# Mutating a minibinder against a Comamonadaceae enzyme

The starting design was a 79-residue minibinder that laid one strand alongside a strand of its target and rested a helix and nearby loops on the adjoining surface. The target was the bifunctional enoyl-CoA hydratase/phosphate acetyltransferase from Comamonadaceae, or possibly one domain of it. All structures and binding effects here were computed, and none has been tested experimentally.

Target sequence: MTADVSTASTPAPIAPGTEFGGRRVLTEHQLELAIALTGGTHPVHTSASAAQAAGFRGRIFHGAVSAALMAAAIGAHFRDEQIALLEQNNRFAAPTHPGDVLDSAWTVDEVRAAKRSGDTILALRGRMTNQDGVVVLESRATVLLRRPS

Starting design: GLDARQSARPRDADALGRPVLEVTVEVTDDDGVTLTRTKTFPAPPPTDFGSPEYAAPLAELDPADTFSDADLAAARRAR

Predicted complex (target, then binder):
Amino acid sequence: MTADVSTASTPAPIAPGTEFGGRRVLTEHQLELAIALTGGTHPVHTSASAAQAAGFRGRIFHGAVSAALMAAAIGAHFRDEQIALLEQNNRFAAPTHPGDVLDSAWTVDEVRAAKRSGDTILALRGRMTNQDGVVVLESRATVLLRRPS
Amino acid sequence: GLDARQSARPRDADALGRPVLEVTVEVTDDDGVTLTRTKTFPAPPPTDFGSPEYAAPLAELDPADTFSDADLAAARRAR
């Protein structure tokens, strides 16, 4: 006889108002990876002098990096669940730089049953702030959460 | 200043029936002049939001990289 450990717990339903998030430190190496991955070579990403001429203190990340990090926070929170991103909408409120410390914060605004039994649609509202408390990204996401019916 | 927005949404299929990620980028100036571009990409795995396969399409349509000053000037003239 085996299996004296219970695995029978049912995860709690997701409630509106649930908060979750993550923290990432941006690095020069990650900016190089982002440039290589995307081919996004606008001089503000690749040249400190061009970025400074444009009014930034140095090179900036692509806005897509902050958007992807917000999405990653969702994936990390629900890593043991079947989920799908149905939509992400972002407003890019400020640039990000190597050395920035980014805090992602999501709140569940709405929870509704989907048509398939066991499926839930989550409406998420989020923001990402840097080490100075500046909002760099406002984000909304719609996520399908699939649990056994 | 420019107000920059981007959306990403999985869609059902391309012409060959493969799932796609639809990415739209929009920039709007202080006078309400708006530029928009939409592209589709192969859909990444639905559970892998932090992956390069999700990030690369968003970066290809990054607001800083998608529209030139000439594009914005042309949109202002057409208004």

On the binder's first strand, A4, Q6 and A8 made backbone hydrogen bonds with target F92, N90 and Q88. Binder F49 reached from a loop to sit between a target helix (A71, I74) and strand (I83 to L85). The binder's helix contributed P52, Y54, A56, L58 and A59, and the following loop added hydrogen bonds through D62 and D65.

## 1. A4I and R5Q

In silico, the A4I/R5Q variant's affinity declined relative to the starting design. Binder A4 had paired with target F92, while R5 lay against target R91. Glutamine removed a pairing of like charges, but the variant could not be placed reliably on the target, leaving the decline unexplained.

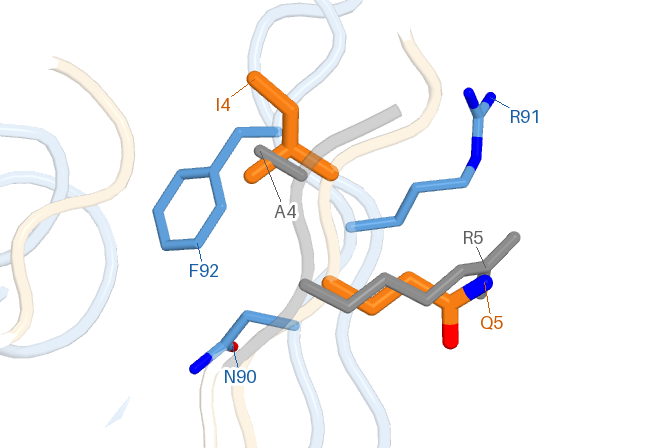
A4I and R5Q beside target N90, R91 and F92, with old side chains in gray, new ones in orange and target residues in blue. Throughout, dashed lines are the polar contacts of just the one model drawn; only those that persist from model to model count as bonds in the text.

## 2. P52N and Y54W

With P52N and Y54W present, the binder's hold was predicted to loosen. Binder P52 had touched target L37, and Y54 had fitted against target A68, A71 and L85 while hydrogen bonding to Q88. No dependable pose emerged. Tryptophan is bulkier and lacks tyrosine's hydroxyl, which may have mattered, though P52N could share the blame.

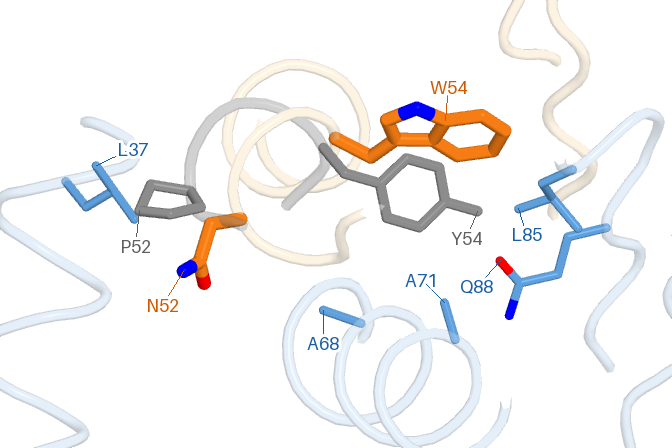
Y54W and P52N with target L37, A68, A71, L85 and Q88.

## 3. Q6W and P63K

Q6W with P63K was expected to weaken binding. Both original residues had leaned on target F92, and the variant's placement was uncertain. A large ring and a flexible, charged chain may have been poor replacements around that phenylalanine. The starting design remained the best design so far.

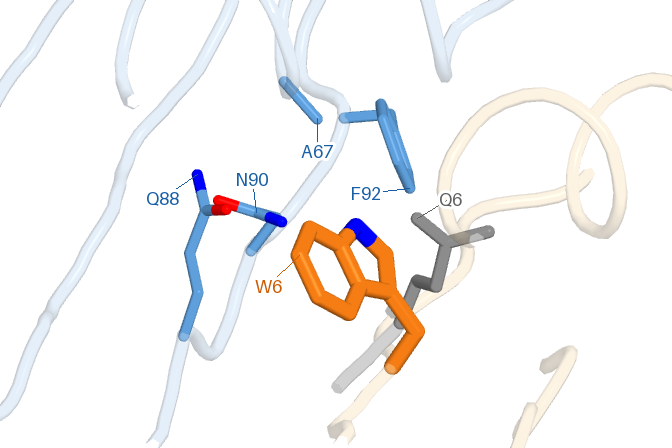
Q6W laid onto the earlier design's pose, near target A67, Q88, N90 and F92.

## 4. A4M

According to the model, A4M likely enhanced binding, and it was carried forward. Methionine kept alanine's backbone hydrogen bond and packing with target F92, and its longer, flexible side chain may have fitted the ring better. Elsewhere, binder D65 gained contact with target H42, while binder D3 stopped packing against target R91.

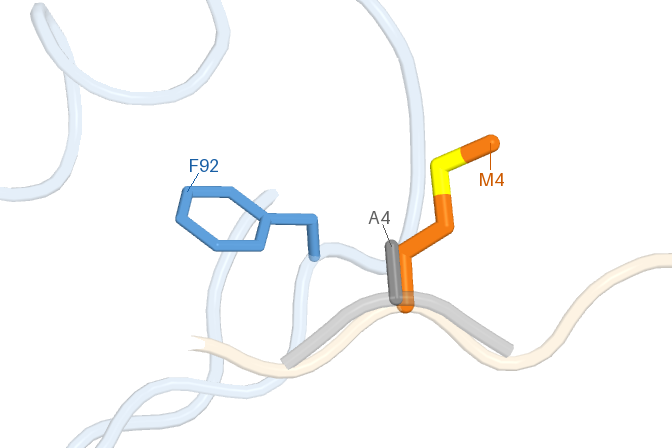
A4M beside target F92.

## 5. P10E and G50Q

The P10E/G50Q variant's predicted affinity seemed about the same as that of the best design so far. Binder position 10 traded packing against target L85 and L86 for a backbone hydrogen bond with L86. Binder Q50 reached target A72 and G75, where glycine had only grazed A72. Gains and losses may have cancelled, and neither mutation was kept.

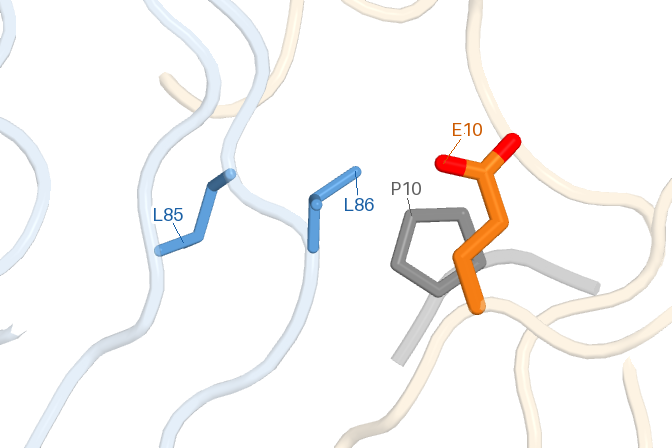
P10E beside target L85 and L86.

## 6. A55L and A56R

Computed affinity improved with A55L and A56R, making this the best design so far. Binder A55 had scarcely reached the target, whereas leucine settled against target L37, T38, A64, V65 and A68, a largely nonpolar patch suited to its side chain. Binder R56 only brushed target L37. Leucine is thus the likelier contributor, although neither mutation was tested alone.

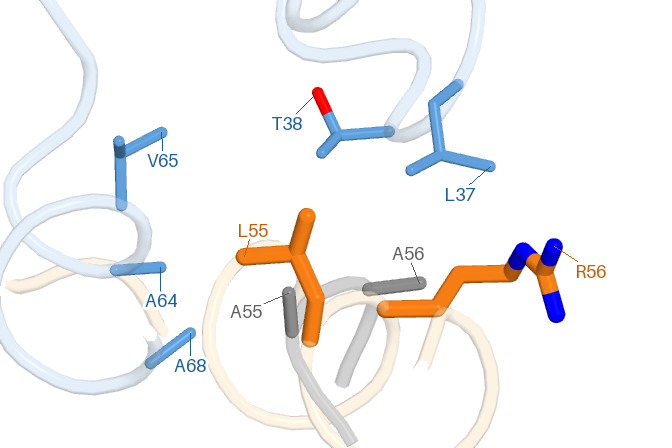
A55L and A56R with target L37, T38, A64, V65 and A68.

## 7. R5V and P52L

Given R5V and P52L, the binder's modeled grip loosened. Binder V5 still touched target R91, without the like charge, and L52 still touched target L37. However, binder L55 lost contact with target A68, so the helix may have shifted. As with R5Q, a variant lacking the apparent repulsion fared worse.

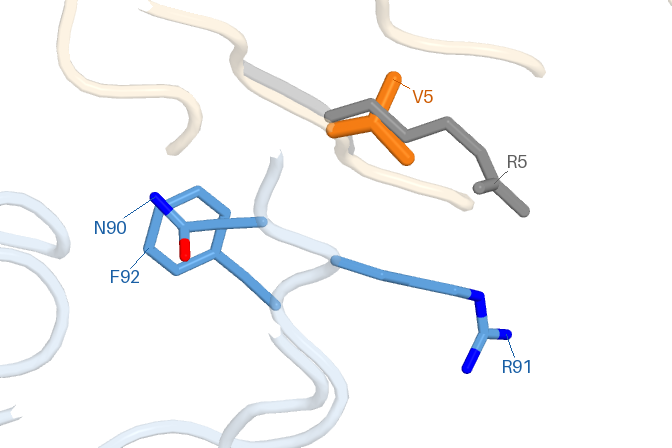
R5V near target N90, R91 and F92.

## 8. L58Y and D62E

L58Y with D62E was expected to weaken binding greatly. Binder L58 had rested on target A64 and A67, while D62 hydrogen bonded to the backbone of target G63 and A64. Both replacements are longer and might have overfilled this space, but there was no trustworthy pose to confirm it.

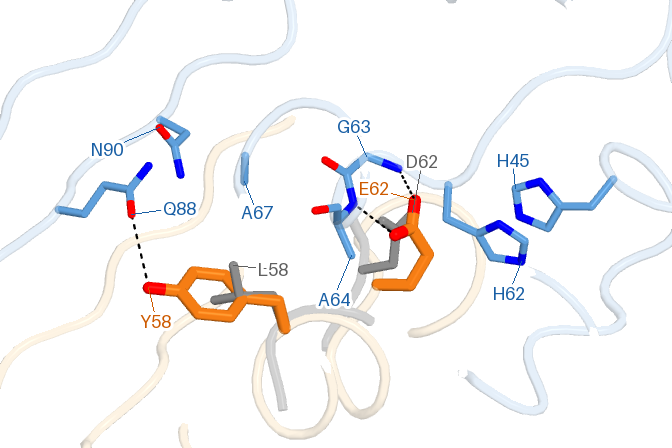
D62E and L58Y near target H62, G63, A64 and A67.

## 9. R5F and Q6V

By the model's account, R5F and Q6V likely diminished binding by a wide margin. Binder R5 had lain against target R91, and Q6 had paired with target N90 and touched F92. Although phenylalanine and valine generally suit strands, the variant found no convincing placement, and the cause remained unclear.

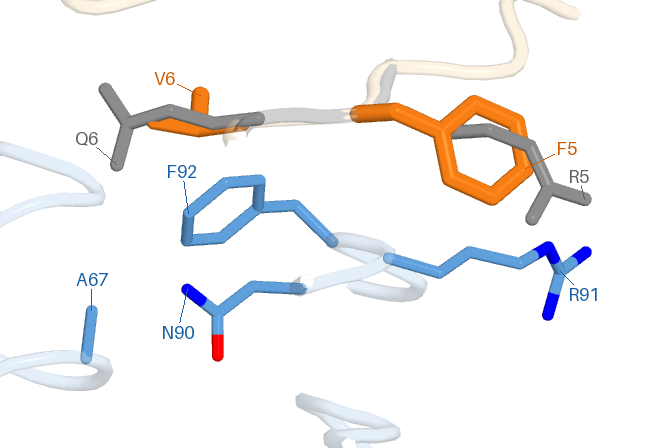
Q6V and R5F with target A67, N90, R91 and F92.

## 10. F49Y and Y54Q

The F49Y/Y54Q variant's predicted affinity appeared far lower than that of the best design so far. Binder Y49 gained a hydrogen bond to the backbone of target L85 but lost contact with I74. Binder Q54 gave up tyrosine's packing against target A71 and L85 and its hydrogen bond to Q88. Binder M4 and L55 also lost packing with target F92 and V65, respectively. The new bond apparently could not repay these losses.

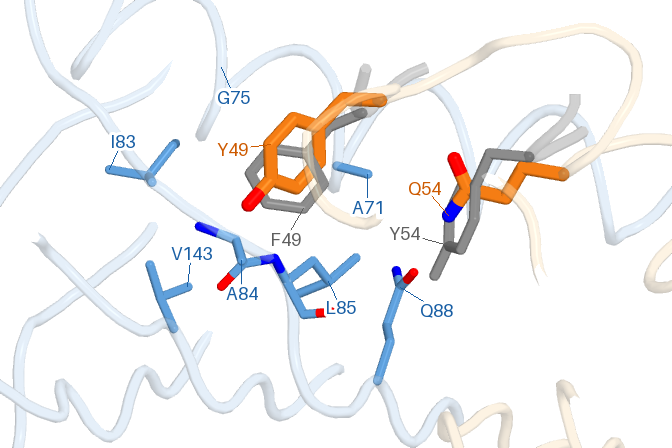
F49Y and Y54Q among target A71, I83, A84, L85 and Q88.

## 11. F49D

In silico, the F49D variant's affinity fell steeply, and its position on the target became uncertain. Phenylalanine had nestled among target A71, I74, I83, A84 and L85. A short, charged aspartate would probably leave this hydrophobic pocket unfilled and be costly to bury. Here the loss could be traced to a single mutation.

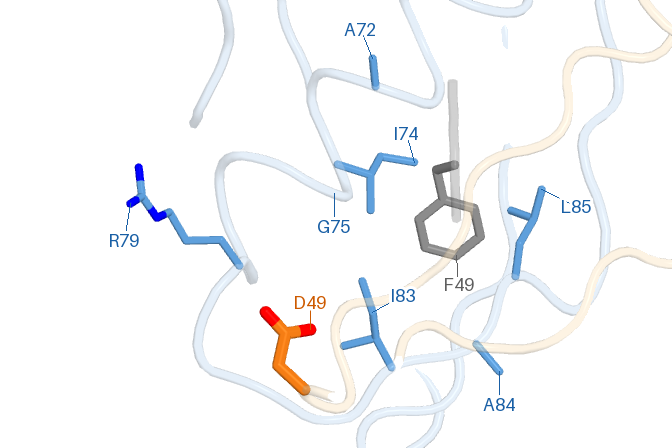
F49D laid onto the earlier design's pose, near target I74, I83, A84 and L85.

## 12. A8K and R56H

With A8K and R56H in place, the binder's hold was predicted to loosen sharply. Binder A8 had paired with target Q88, whereas R56 only skimmed target L37. Lysine may have been too large to fit beside the paired strands, but without a reliable pose that remained a guess.

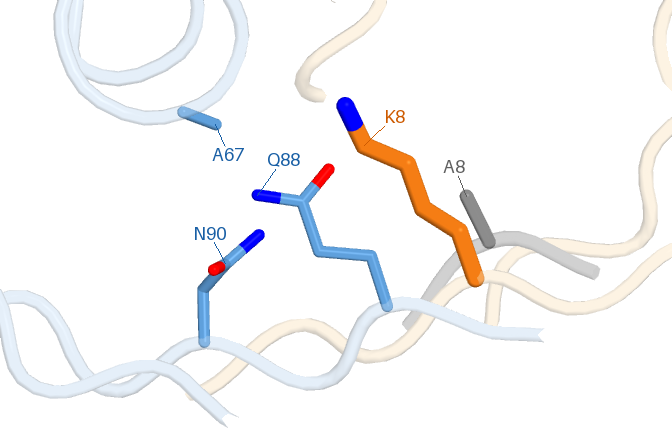
A8K laid onto the earlier design's pose, near target A67, Q88 and N90.

## 13. L58V and D65T

L58V with D65T was expected to weaken binding severely. The shorter binder V58 kept contact with target A64 but lost A67. Binder T65 touched target H42 but lacked aspartate's hydrogen bond to H45. Binder L55 also lost target A64 and V65, and binder D62 lost its bond to target A64, suggesting that helix and loop both sat less snugly.

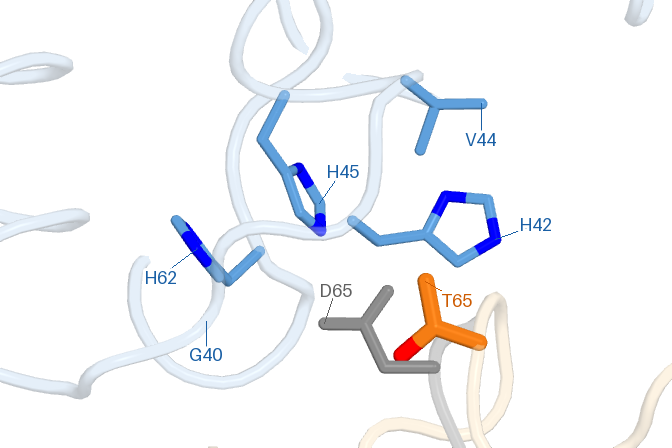
D65T near target G40, H42, H45 and H62.

## 14. R9E and A59V

The model indicated that R9E and A59V likely diminished binding substantially. Binder position 9 still lay against target E87, but now set one negative charge beside another. Binder V59 kept target T38 and added H62 and A64. Repulsion may have outweighed the extra packing, or valine may itself have crowded the site.

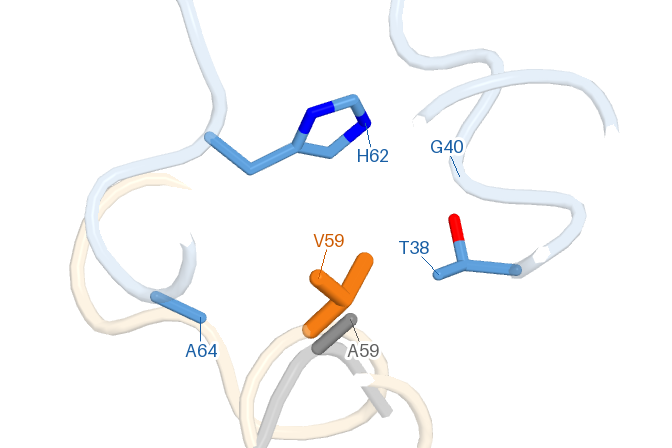
A59V with target T38, G40, H62 and A64.

## 15. M4F and F49L

The M4F/F49L variant's computed affinity looked much lower than that of the best design so far. Binder F4 preserved methionine's contacts with target F92. Binder L49 retained target A71, I74 and L85 but no longer reached I83 or A84. The pocket may need a side chain that is large as well as hydrophobic, although M4F could also have hurt.

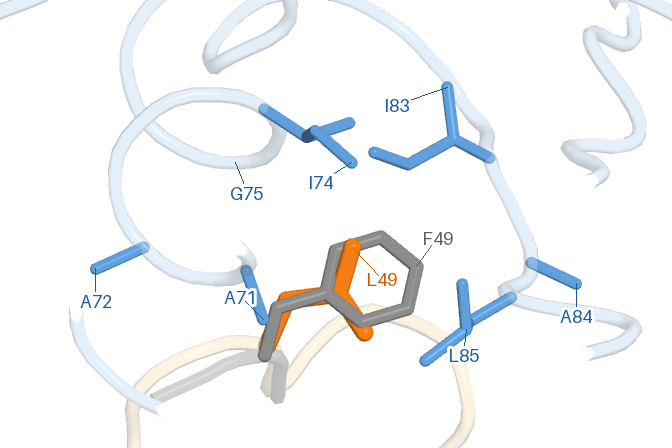
F49L among target A71, I74, I83, A84 and L85.

## 16. L58F and A64G

Modeled affinity declined with the binder mutations L58F and A64G. Binder F58 kept leucine's contacts with target A64 and A67, while binder G64 lost a faint contact with target H42. Binder F49, P63 and D65 gained packing, but L55 lost target V65. These mixed changes did not clearly explain the result, though glycine may have made the loop floppier.

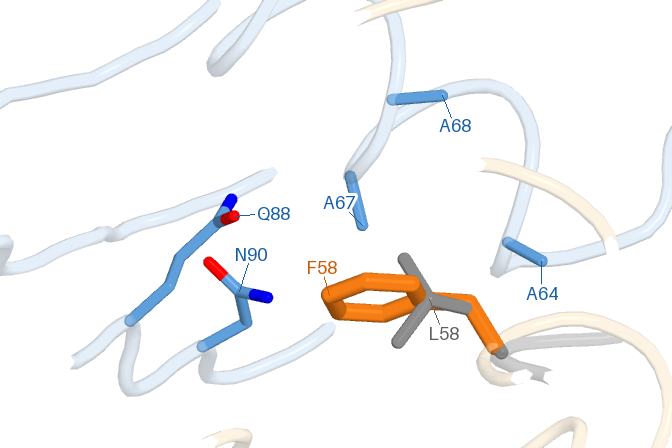
L58F near target A64, A67, A68, Q88 and N90.

## 17. P10W and T40E

With P10W and T40E present, the binder's hold was predicted to tighten greatly, and both were kept. Binder W10 packed against target L85 and made a backbone hydrogen bond with L86, plausibly because it has the backbone NH that proline lacks. The P10E variant had made that bond too, but without the packing or a net gain.

Nearby, binder P46 gained a backbone hydrogen bond with target L85, and binder T47 and F49 reached target A84 and G75, respectively, although M4 lost its packing with target F92. Binder position 40 made no lasting target contact before or after, but an indirect contribution from T40E could not be excluded.

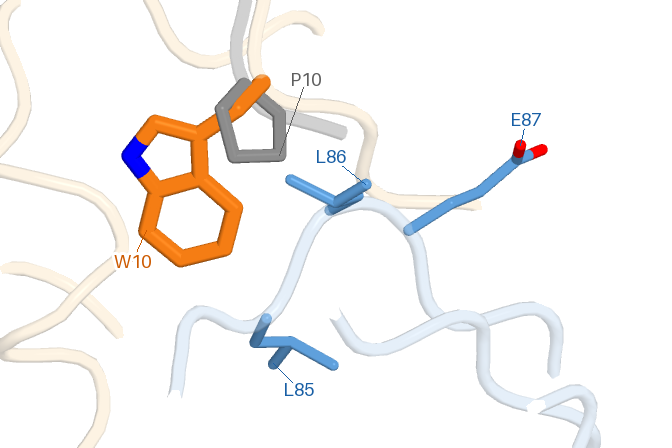
P10W beside target L85, L86 and E87.

## The final design

The best design overall carried A4M, P10W, T40E, A55L and A56R. It was predicted to bind far better than the start, with a confidently modeled interface in which binder R56 also hydrogen bonded to the backbone of target L37.

Final sequence: GLDMRQSARWRDADALGRPVLEVTVEVTDDDGVTLTRTKEFPAPPPTDFGSPEYLRPLAELDPADTFSDADLAAARRAR

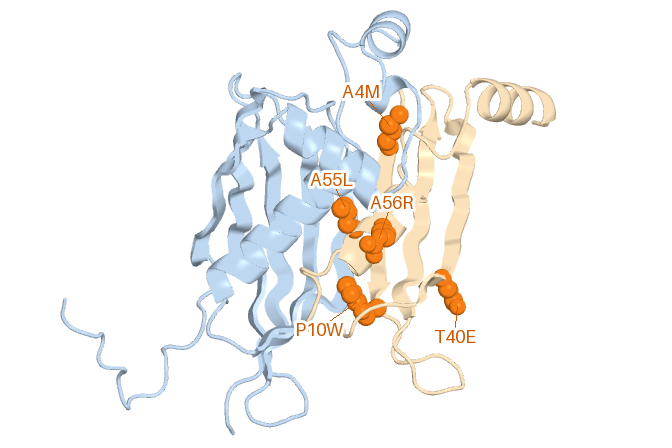
The whole final complex, with the target in pale blue, the binder in pale orange and side chains that differ from the start as orange spheres.

## What this target wants

The predictions favor a binder strand whose backbone pairs with target L86, Q88, N90 and F92, with methionine at binder position 4 and, probably, tryptophan at 10. Beside it, they favor hydrophobic side chains sized to their sites: binder F49 between target I74 and I83, Y54 against target L85 and bonded to Q88, and leucines at binder 55 and 58 over the patch around target A64. Aspartates at binder 62 and 65 supply hydrogen bonds to target G63 and H45.

The clearest thing to avoid is aspartate at binder position 49. Other warnings come from paired mutations and are less certain: resizing binder 49, 54 or 58, placing lysine at 8, putting an acid opposite target E87, or replacing Q6. Even binder R5, despite its like-charged neighbor, appears worth keeping, since every variant that replaced it was predicted to bind more weakly.